# Replacing residues in a nanobody against an aphid inhibitor of apoptosis

The target is Death-associated inhibitor of apoptosis 1-like, from Aphidinae.

Target sequence: MGSFAMNILQCTVGCRSLVLLVHENSDPEYPQYTSFLSRLKTFDSHPARSCQDKYSLAASGFTYTGTEDLVQCHYCGLLLGQWEENDEVWQQHALHNPKCVFVLLYKGMEFIENVKNEFNLKRSDNRGI

Starting nanobody, numbered sequentially along the chain: EVQLLESGGGEVQPGGSLRLSCAASGFTISDYAMHWYRQAPGKQREWVSTISASGKKYYASSVKGRFTISRDNAKNTLYLQMSSLRAEDTAVYYCAKGENAESRYFLPAYWGQGTLVTVKP

Predicted complex (target, then binder):
Amino acid sequence: MGSFAMNILQCTVGCRSLVLLVHENSDPEYPQYTSFLSRLKTFDSHPARSCQDKYSLAASGFTYTGTEDLVQCHYCGLLLGQWEENDEVWQQHALHNPKCVFVLLYKGMEFIENVKNEFNLKRSDNRGI
Amino acid sequence: EVQLLESGGGEVQPGGSLRLSCAASGFTISDYAMHWYRQAPGKQREWVSTISASGKKYYASSVKGRFTISRDNAKNTLYLQMSSLRAEDTAVYYCAKGENAESRYFLPAYWGQGTLVTVKP
């Protein structure tokens, strides 16, 4: 009863929450950048010194803004910059907007939750130092 | 209550200049990232420029070198100085307040009513 019933209930609640999120955010903010190739072309002027490659950025939903290393998600509109060498693109996208439907559809809710948990553990460790 | 009131829009000839203002109330403008967006008729809202809480300035490639974002913290007012205006700059311009003071990522949380800029063909 407990573990199985709780898992079914949690899945039902999670599925309903996902449906509401997708329904309320059913269209990208910038539909002209829906294709990977259309996003990749925005990176023609992207600085060669950038830590993250243009293919990873475009694949994760980003377009280049033309300024420094600042990119924008074509779906949720998140602007993200000041990239660090060890930043993983999907992780940074999910961390800074865990409600982005593009991230949800491509990586899933478990990925988003794991990113949030990993970040909280790192902040706890840093504060301990 | 957060309020953002844009002003300074109008008609201008190609190559002309305008200065937009956004009077903010209900918060301290220097504590947040502040943005300009625009929306041309029949198009989606487009990011134009951002000033971070620390004062770093960012511009879309379409306006870089022609537009300057700034703020006056004493007047709690955001500005967009526009020069070398082109027909494609015709749009309703919106001021937007970011969620927080973070300098690394920006998601607009509050929007003004907008001010119309028309560049005659």

Every structure and binding outcome here is a prediction, with no affinity measurement behind it.

## T50→N, S103→A, F106→M

In the binder's CDR3, F106 rests against target L70 and L79 and hydrogen-bonds to L79 backbone to backbone, while S103 hydrogen-bonds to target Q82. T50 in CDR2 grazes target L79. What happens when all three are replaced?

Prediction: The variant is expected to bind far more weakly, and no reliable pose emerges. Flexible methionine may be a poor substitute for a ring between leucines, though the other replacements could contribute. The starting design remains the parent.

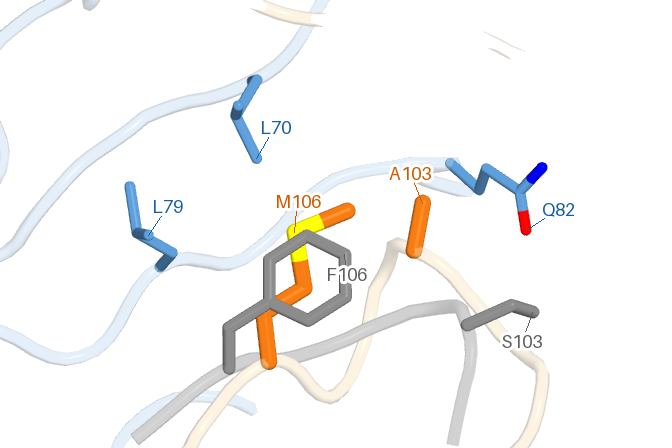
F106→M and S103→A beside target L70, L79 and Q82, with old side chains gray, new ones orange and target residues blue. These views use one predicted model apiece and draw its polar contacts as dashes; the text counts only contacts that most of the models share.

## Y58→N, Y105→T, L107→Y

Y58 in CDR2 lies against target T67 and L70. In CDR3, Y105 meets target L78 and H96, and L107 meets target L78 and N97. How does removing two rings and adding one play out?

Prediction: Computed binding is much weaker, with no dependable placement on the target. Small polar side chains probably cover the target's leucines less well than tyrosines do. The parent stays.

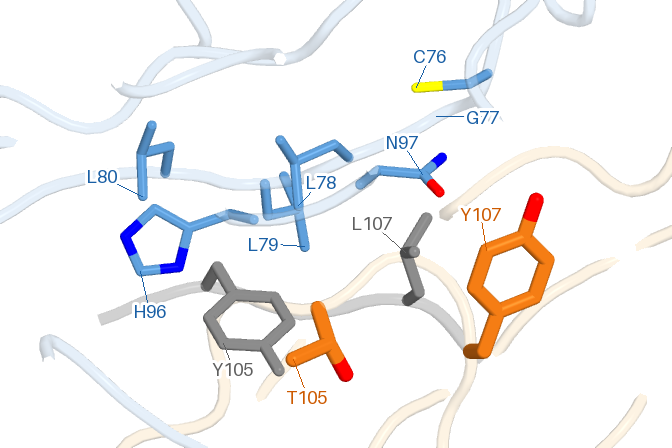
L107→Y and Y105→T near target L78, H96 and N97.

## Y59→L, R104→T, L107→F

R104 in CDR3 touches target L80, hydrogen-bonds to G81 and Q92, and forms a salt bridge with D87. Y59 in CDR2 has a backbone hydrogen bond with target T67, and binder L107 contacts target L78 and N97. What follows from replacing them?

Prediction: This variant is predicted to bind more weakly and is set aside. T104 keeps only the backbone bond to target G81, and L59 just brushes target T67. F107 retains the leucine's partners, which makes the loss of arginine's reach and charge a plausible cause.

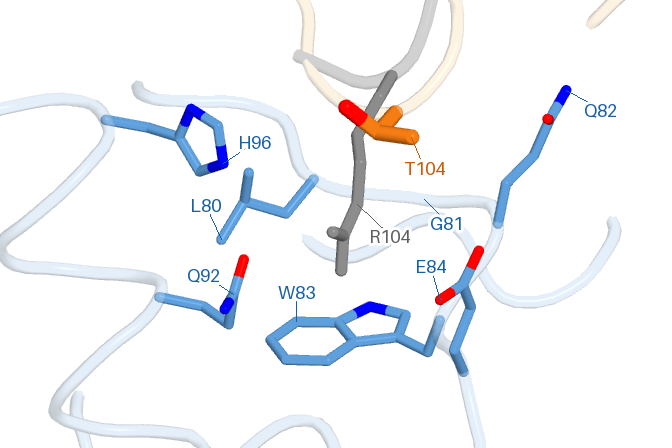
R104→T with target L80, G81, Q82 and Q92.

## Y58→F, Y59→W, F106→R

Binder Y58 and Y59 both contact target T67, while Y58 and F106 share target L70. F106 also engages target L79. What if CDR2 stays aromatic and position 106 becomes charged?

Prediction: Modelled binding is far weaker, and the pose is uncertain. Burying a charge between leucines is likely costly, although the CDR2 replacements cannot be cleared of blame. The parent is unchanged.

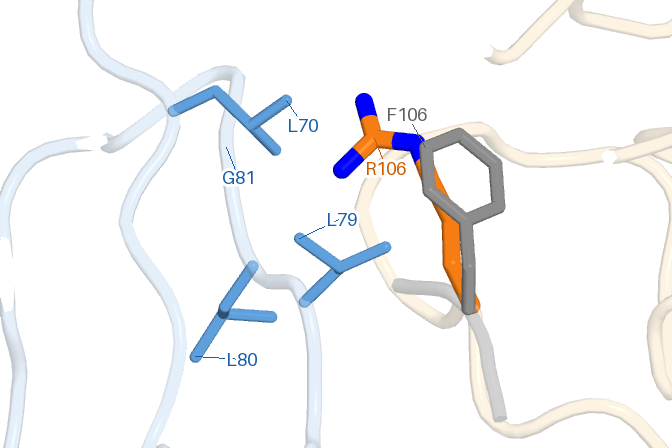
F106→R beside target L70, L79, L80 and G81.

## Y58→V, Y105→I, L107→I

Binder Y58 covers target T67 and L70, and binder Y105 and L107 both meet target L78. Can branched aliphatic side chains do the same work?

Prediction: The variant is predicted to bind much more weakly, with no settled pose, so it is dropped. Hydrophobicity alone seems insufficient. Valine and isoleucine branch close to the backbone and lack tyrosine's broad face.

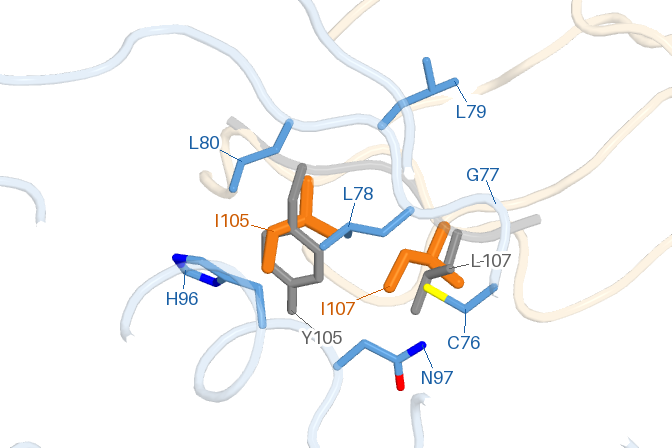
Y105→I and L107→I near target L78, H96 and N97.

## K56→R, K57→T, S103→D

Neither K56 nor K57 in CDR2 holds a lasting contact with the target, while binder S103 hydrogen-bonds to target Q82. What does rearranging these charges do?

Prediction: Tighter binding is predicted, and this variant becomes the parent. R56 forms a salt bridge with target E68, T57 makes no stable contact, and D103 keeps a backbone hydrogen bond with target Q82. Binder Y59 loses its bond to target T67. Arginine's longer reach and broad charged tip may explain the gain, but no variant tests it alone.

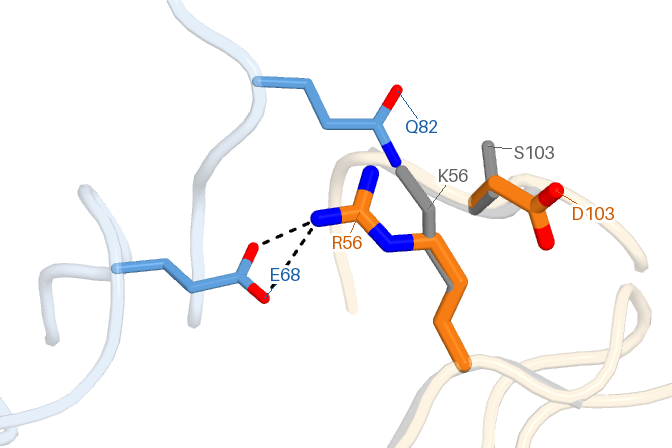
K56→R and S103→D with target E68 and Q82.

## D103→S, R104→G

In the new parent, D103 bonds with target Q82, and R104 engages target G81, Q82 and D87. How does the loop fare with serine restored and no side chain at 104?

Prediction: It is expected to bind far more weakly, and the parent stands. G104 preserves the backbone bond to target G81, but the salt bridge disappears and S103 scarcely reaches target Q82. Backbone pairing is apparently not enough, and glycine may also loosen the loop.

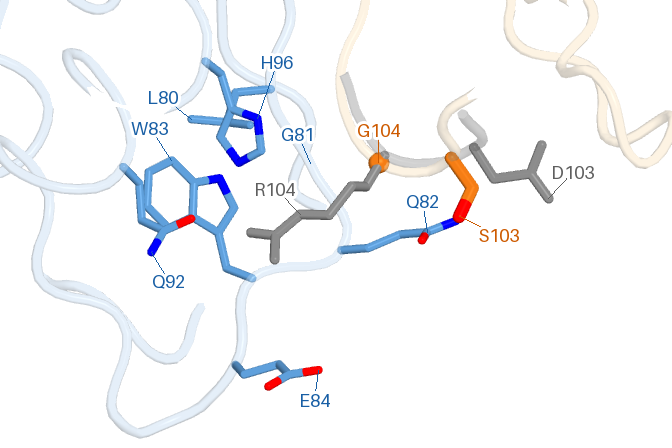
R104→G and D103→S near target G81, Q82 and Q92.

## T50→M, Y105→L

Binder T50 only skims target L79, whereas binder Y105 sits against target L78 and H96. What comes of placing nonpolar chains at both sites?

Prediction: Binding is computed to be weaker, so neither replacement is kept. M50 reaches target L70 and L105 retains the tyrosine's partners, yet contacts fade elsewhere, including a backbone bond between binder S61 and target T65. The new shapes may fit locally while disturbing the wider interface.

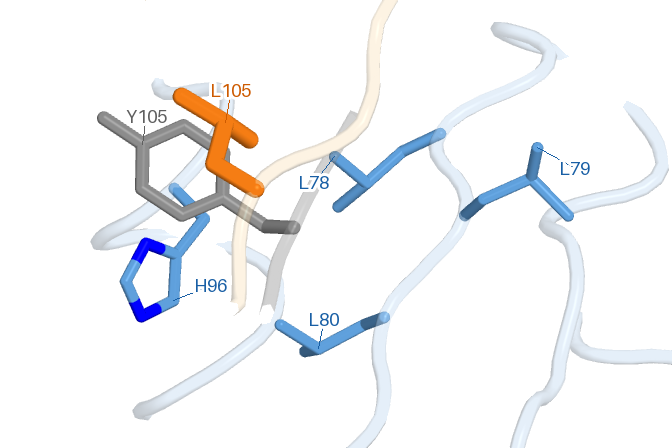
Y105→L beside target L78, L79, L80 and H96.

## D103→T, R104→S

Binder D103 and R104 hold the target's G81 and Q82, with R104 also paired to target D87. Can small hydroxyl-bearing residues take over?

Prediction: The variant is predicted to bind much more weakly than the parent, which is retained. T103 has no persistent contact, and S104 merely grazes target L79, R127 and I129. Serine is probably too short to replace arginine's interactions, and even the backbone bond to target G81 is gone.

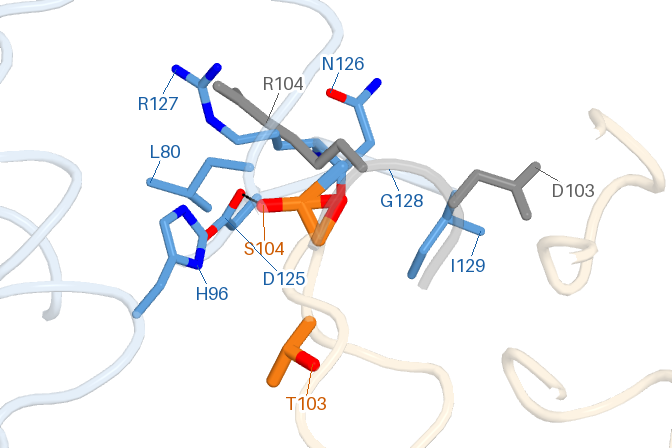
R104→S and D103→T with target L80, H96, R127 and I129.

## R56→Y, R104→A

Binder R56 pairs with target E68, and binder R104 with target D87. What is the effect of making both positions neutral?

Prediction: Far weaker binding is expected, and the variant is discarded. Y56 lightly touches target Q82, while A104 still contacts target G81 and Q82. A salt bridge appears between framework R45 and target E29, but it apparently cannot make up for the lost pairings.

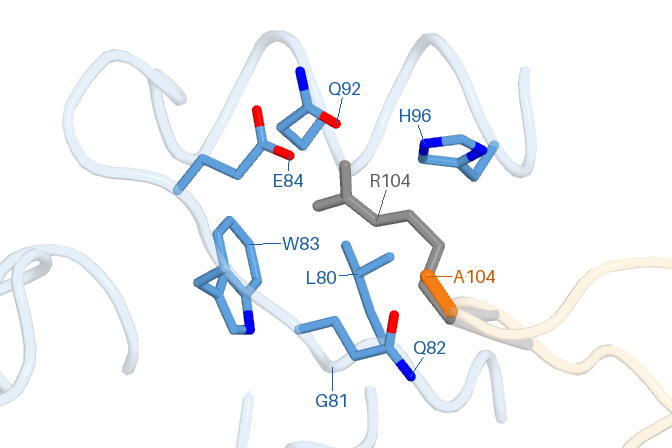
R104→A near target G81, Q82 and Q92.

## R56→Y, Y105→T, L107→F

Binder R56 bridges to target E68, while binder Y105 and L107 cover target L78, H96 and N97 between them. What happens when these change and R104 stays?

Prediction: This variant is modelled as binding more weakly, leaving the parent in place. T105 hydrogen-bonds to target H96 but leaves L78, and F107 adds a contact with target G77. Y56 cannot form the salt bridge. The added contacts seem not to repay the lost charge pairing and aromatic cover.

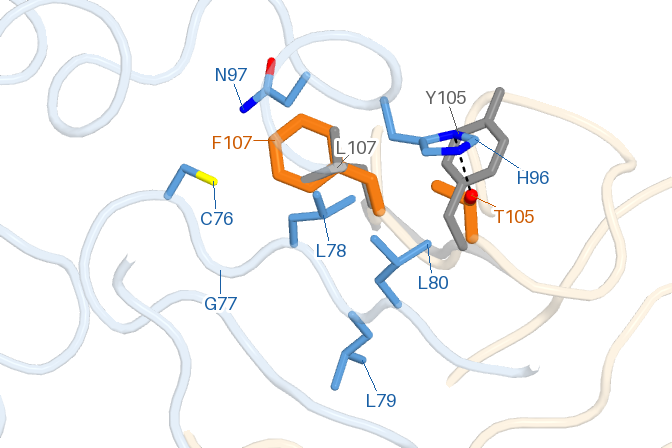
L107→F and Y105→T beside target G77, L78, H96 and N97.

## Y58→G, D103→T, R104→T

Binder Y58 leans on target T67 and L70, and binder D103 and R104 engage the target loop around Q82. How does the nanobody respond to changes in both regions?

Prediction: It is predicted to bind far more weakly, with no trustworthy pose, and the parent carries on. An earlier variant with R104→T still had a defined pose, so removing the Y58 ring may add to the damage, though the backgrounds differ.

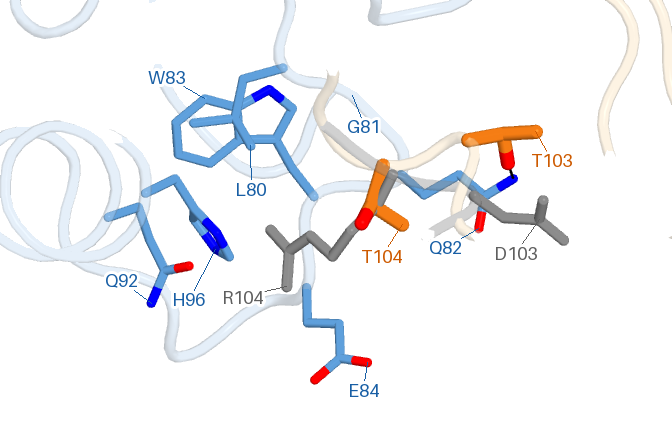
R104→T and D103→T with target G81, Q82 and Q92.

## Y58→N, Y105→M, L107→V

Binder Y58 contacts target T67 and L70, while binder Y105 and L107 share target L78. Will a polar residue at 58 and smaller nonpolar ones in CDR3 suit this surface?

Prediction: Computed binding is much weaker, and the variant is not kept. Like every variant that replaces Y58, it lacks a reliable pose. That suggests the tyrosine matters, although it never changes alone.

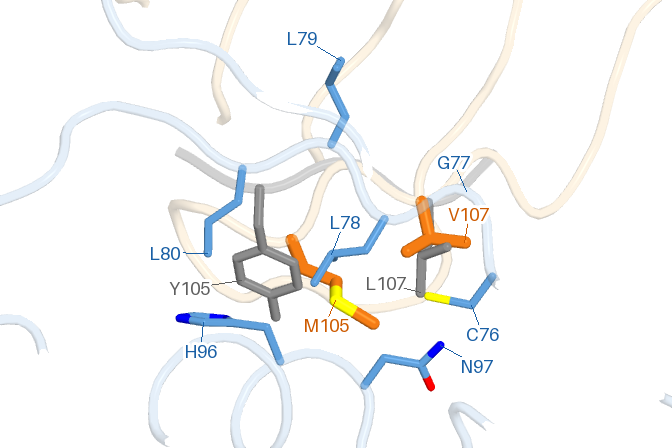
Y105→M and L107→V near target L78, H96 and N97.

## D103→L, R104→F

Binder D103 and R104 make polar contacts with target G81, Q82 and D87. What if both become large and hydrophobic?

Prediction: Much weaker binding is predicted, so the parent remains. The pose shifts, bringing L103 against target R127 and F104 against target L70. Binder F106 loses target L70, and binder Y105 loses target H96. Bulk seems unable to replace the polar interactions that help align this loop.

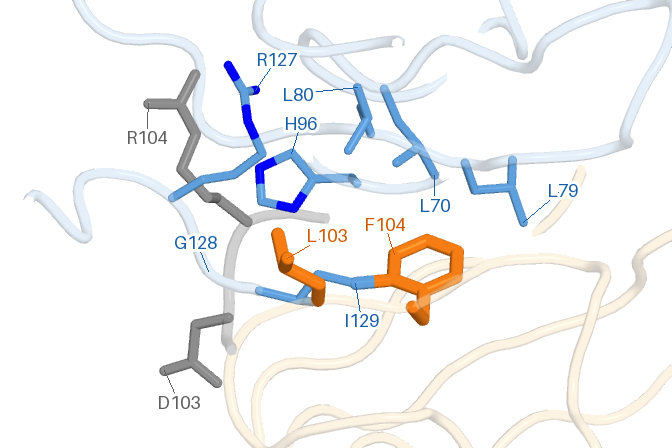
R104→F and D103→L near target L70, H96 and R127, with the old binder laid onto the new pose.

## A33→S, G98→S, E102→S

A33 in CDR1, like G98 and E102 in CDR3, has no sustained contact with the target. Does serine at these positions make a difference?

Prediction: The variant is predicted to bind more tightly and becomes the parent. None of the serines gains a lasting contact, so the interface does not explain the result. An effect on loop shape or overall charge is possible.

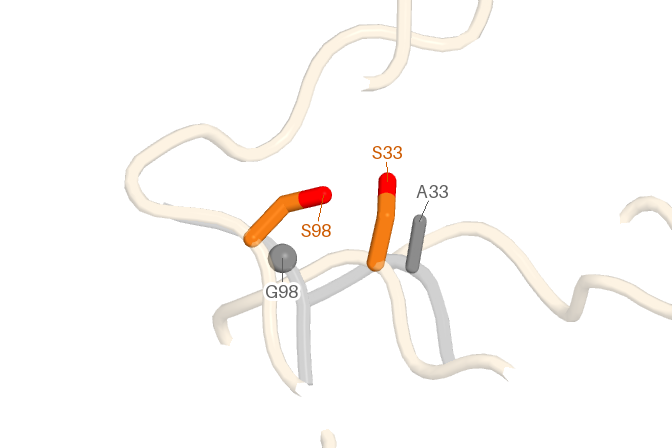
A33→S and G98→S, with no target residue near enough to draw.

## A101→G, A109→D

Both alanines lie in CDR3, and neither touches the target consistently. What do added flexibility and a negative charge bring?

Prediction: Modelled binding is tighter, and both replacements are carried forward. Neither new residue makes a steady contact, but binder Y59 regains its backbone hydrogen bond with target T67. The loop may settle differently, though the contacts do not show which replacement helps.

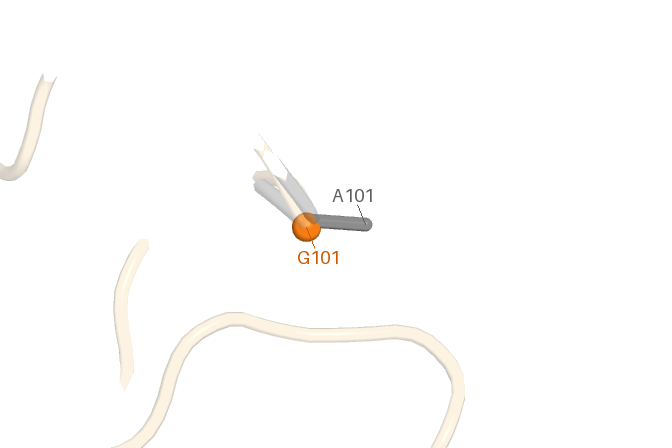
A101→G, with no target residue close enough to be shown.

## The resulting design

The best design combines A33→S, K56→R, K57→T, G98→S, A101→G, E102→S, S103→D and A109→D. It is predicted to bind far more tightly than the start, with a confidently modelled interface.

Final sequence: EVQLLESGGGEVQPGGSLRLSCAASGFTISDYSMHWYRQAPGKQREWVSTISASGRTYYASSVKGRFTISRDNAKNTLYLQMSSLRAEDTAVYYCAKSENGSDRYFLPDYWGQGTLVTVKP

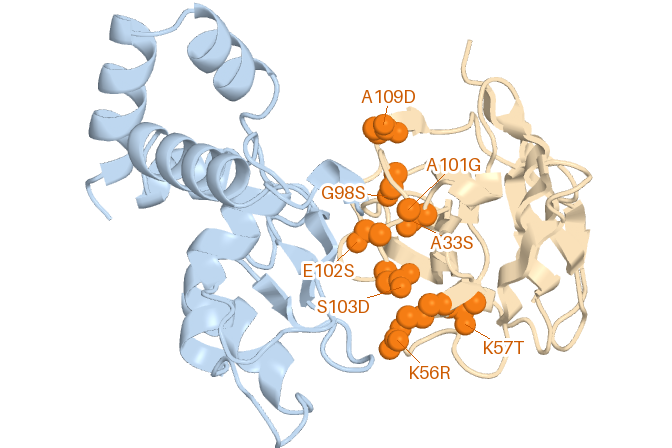
The whole final complex, with the target pale blue, the binder pale orange and side chains that differ from the start as orange spheres.

## What this target wants from a binder

The predictions favor a CDR3 that pairs its backbone with target L79 and G81 and covers the nearby leucines. That means phenylalanine at binder 106 against target L70 and L79, tyrosine at 105 against target L78 and H96, and leucine at 107 against target L78 and N97. Binder Y58 and framework W47 extend this aromatic cover over target L70.

Around that patch, the predictions favor long, positive side chains facing the target's acids. Binder R56 pairs with target E68, and binder R104 pairs with target D87 while hydrogen-bonding to G81 and Q92. Framework Q44 and R45 add contacts around target Y30, though neither is varied.

The changes to avoid are those in variants predicted to bind more weakly: removing either arginine, replacing Y58 or F106, or trading the Y105 ring for an aliphatic or small polar side chain. Because replacements come in groups, these preferences are inferences. Every predicted gain keeps the aromatic core and R104 intact and changes mostly loop positions that had no steady contact with the target.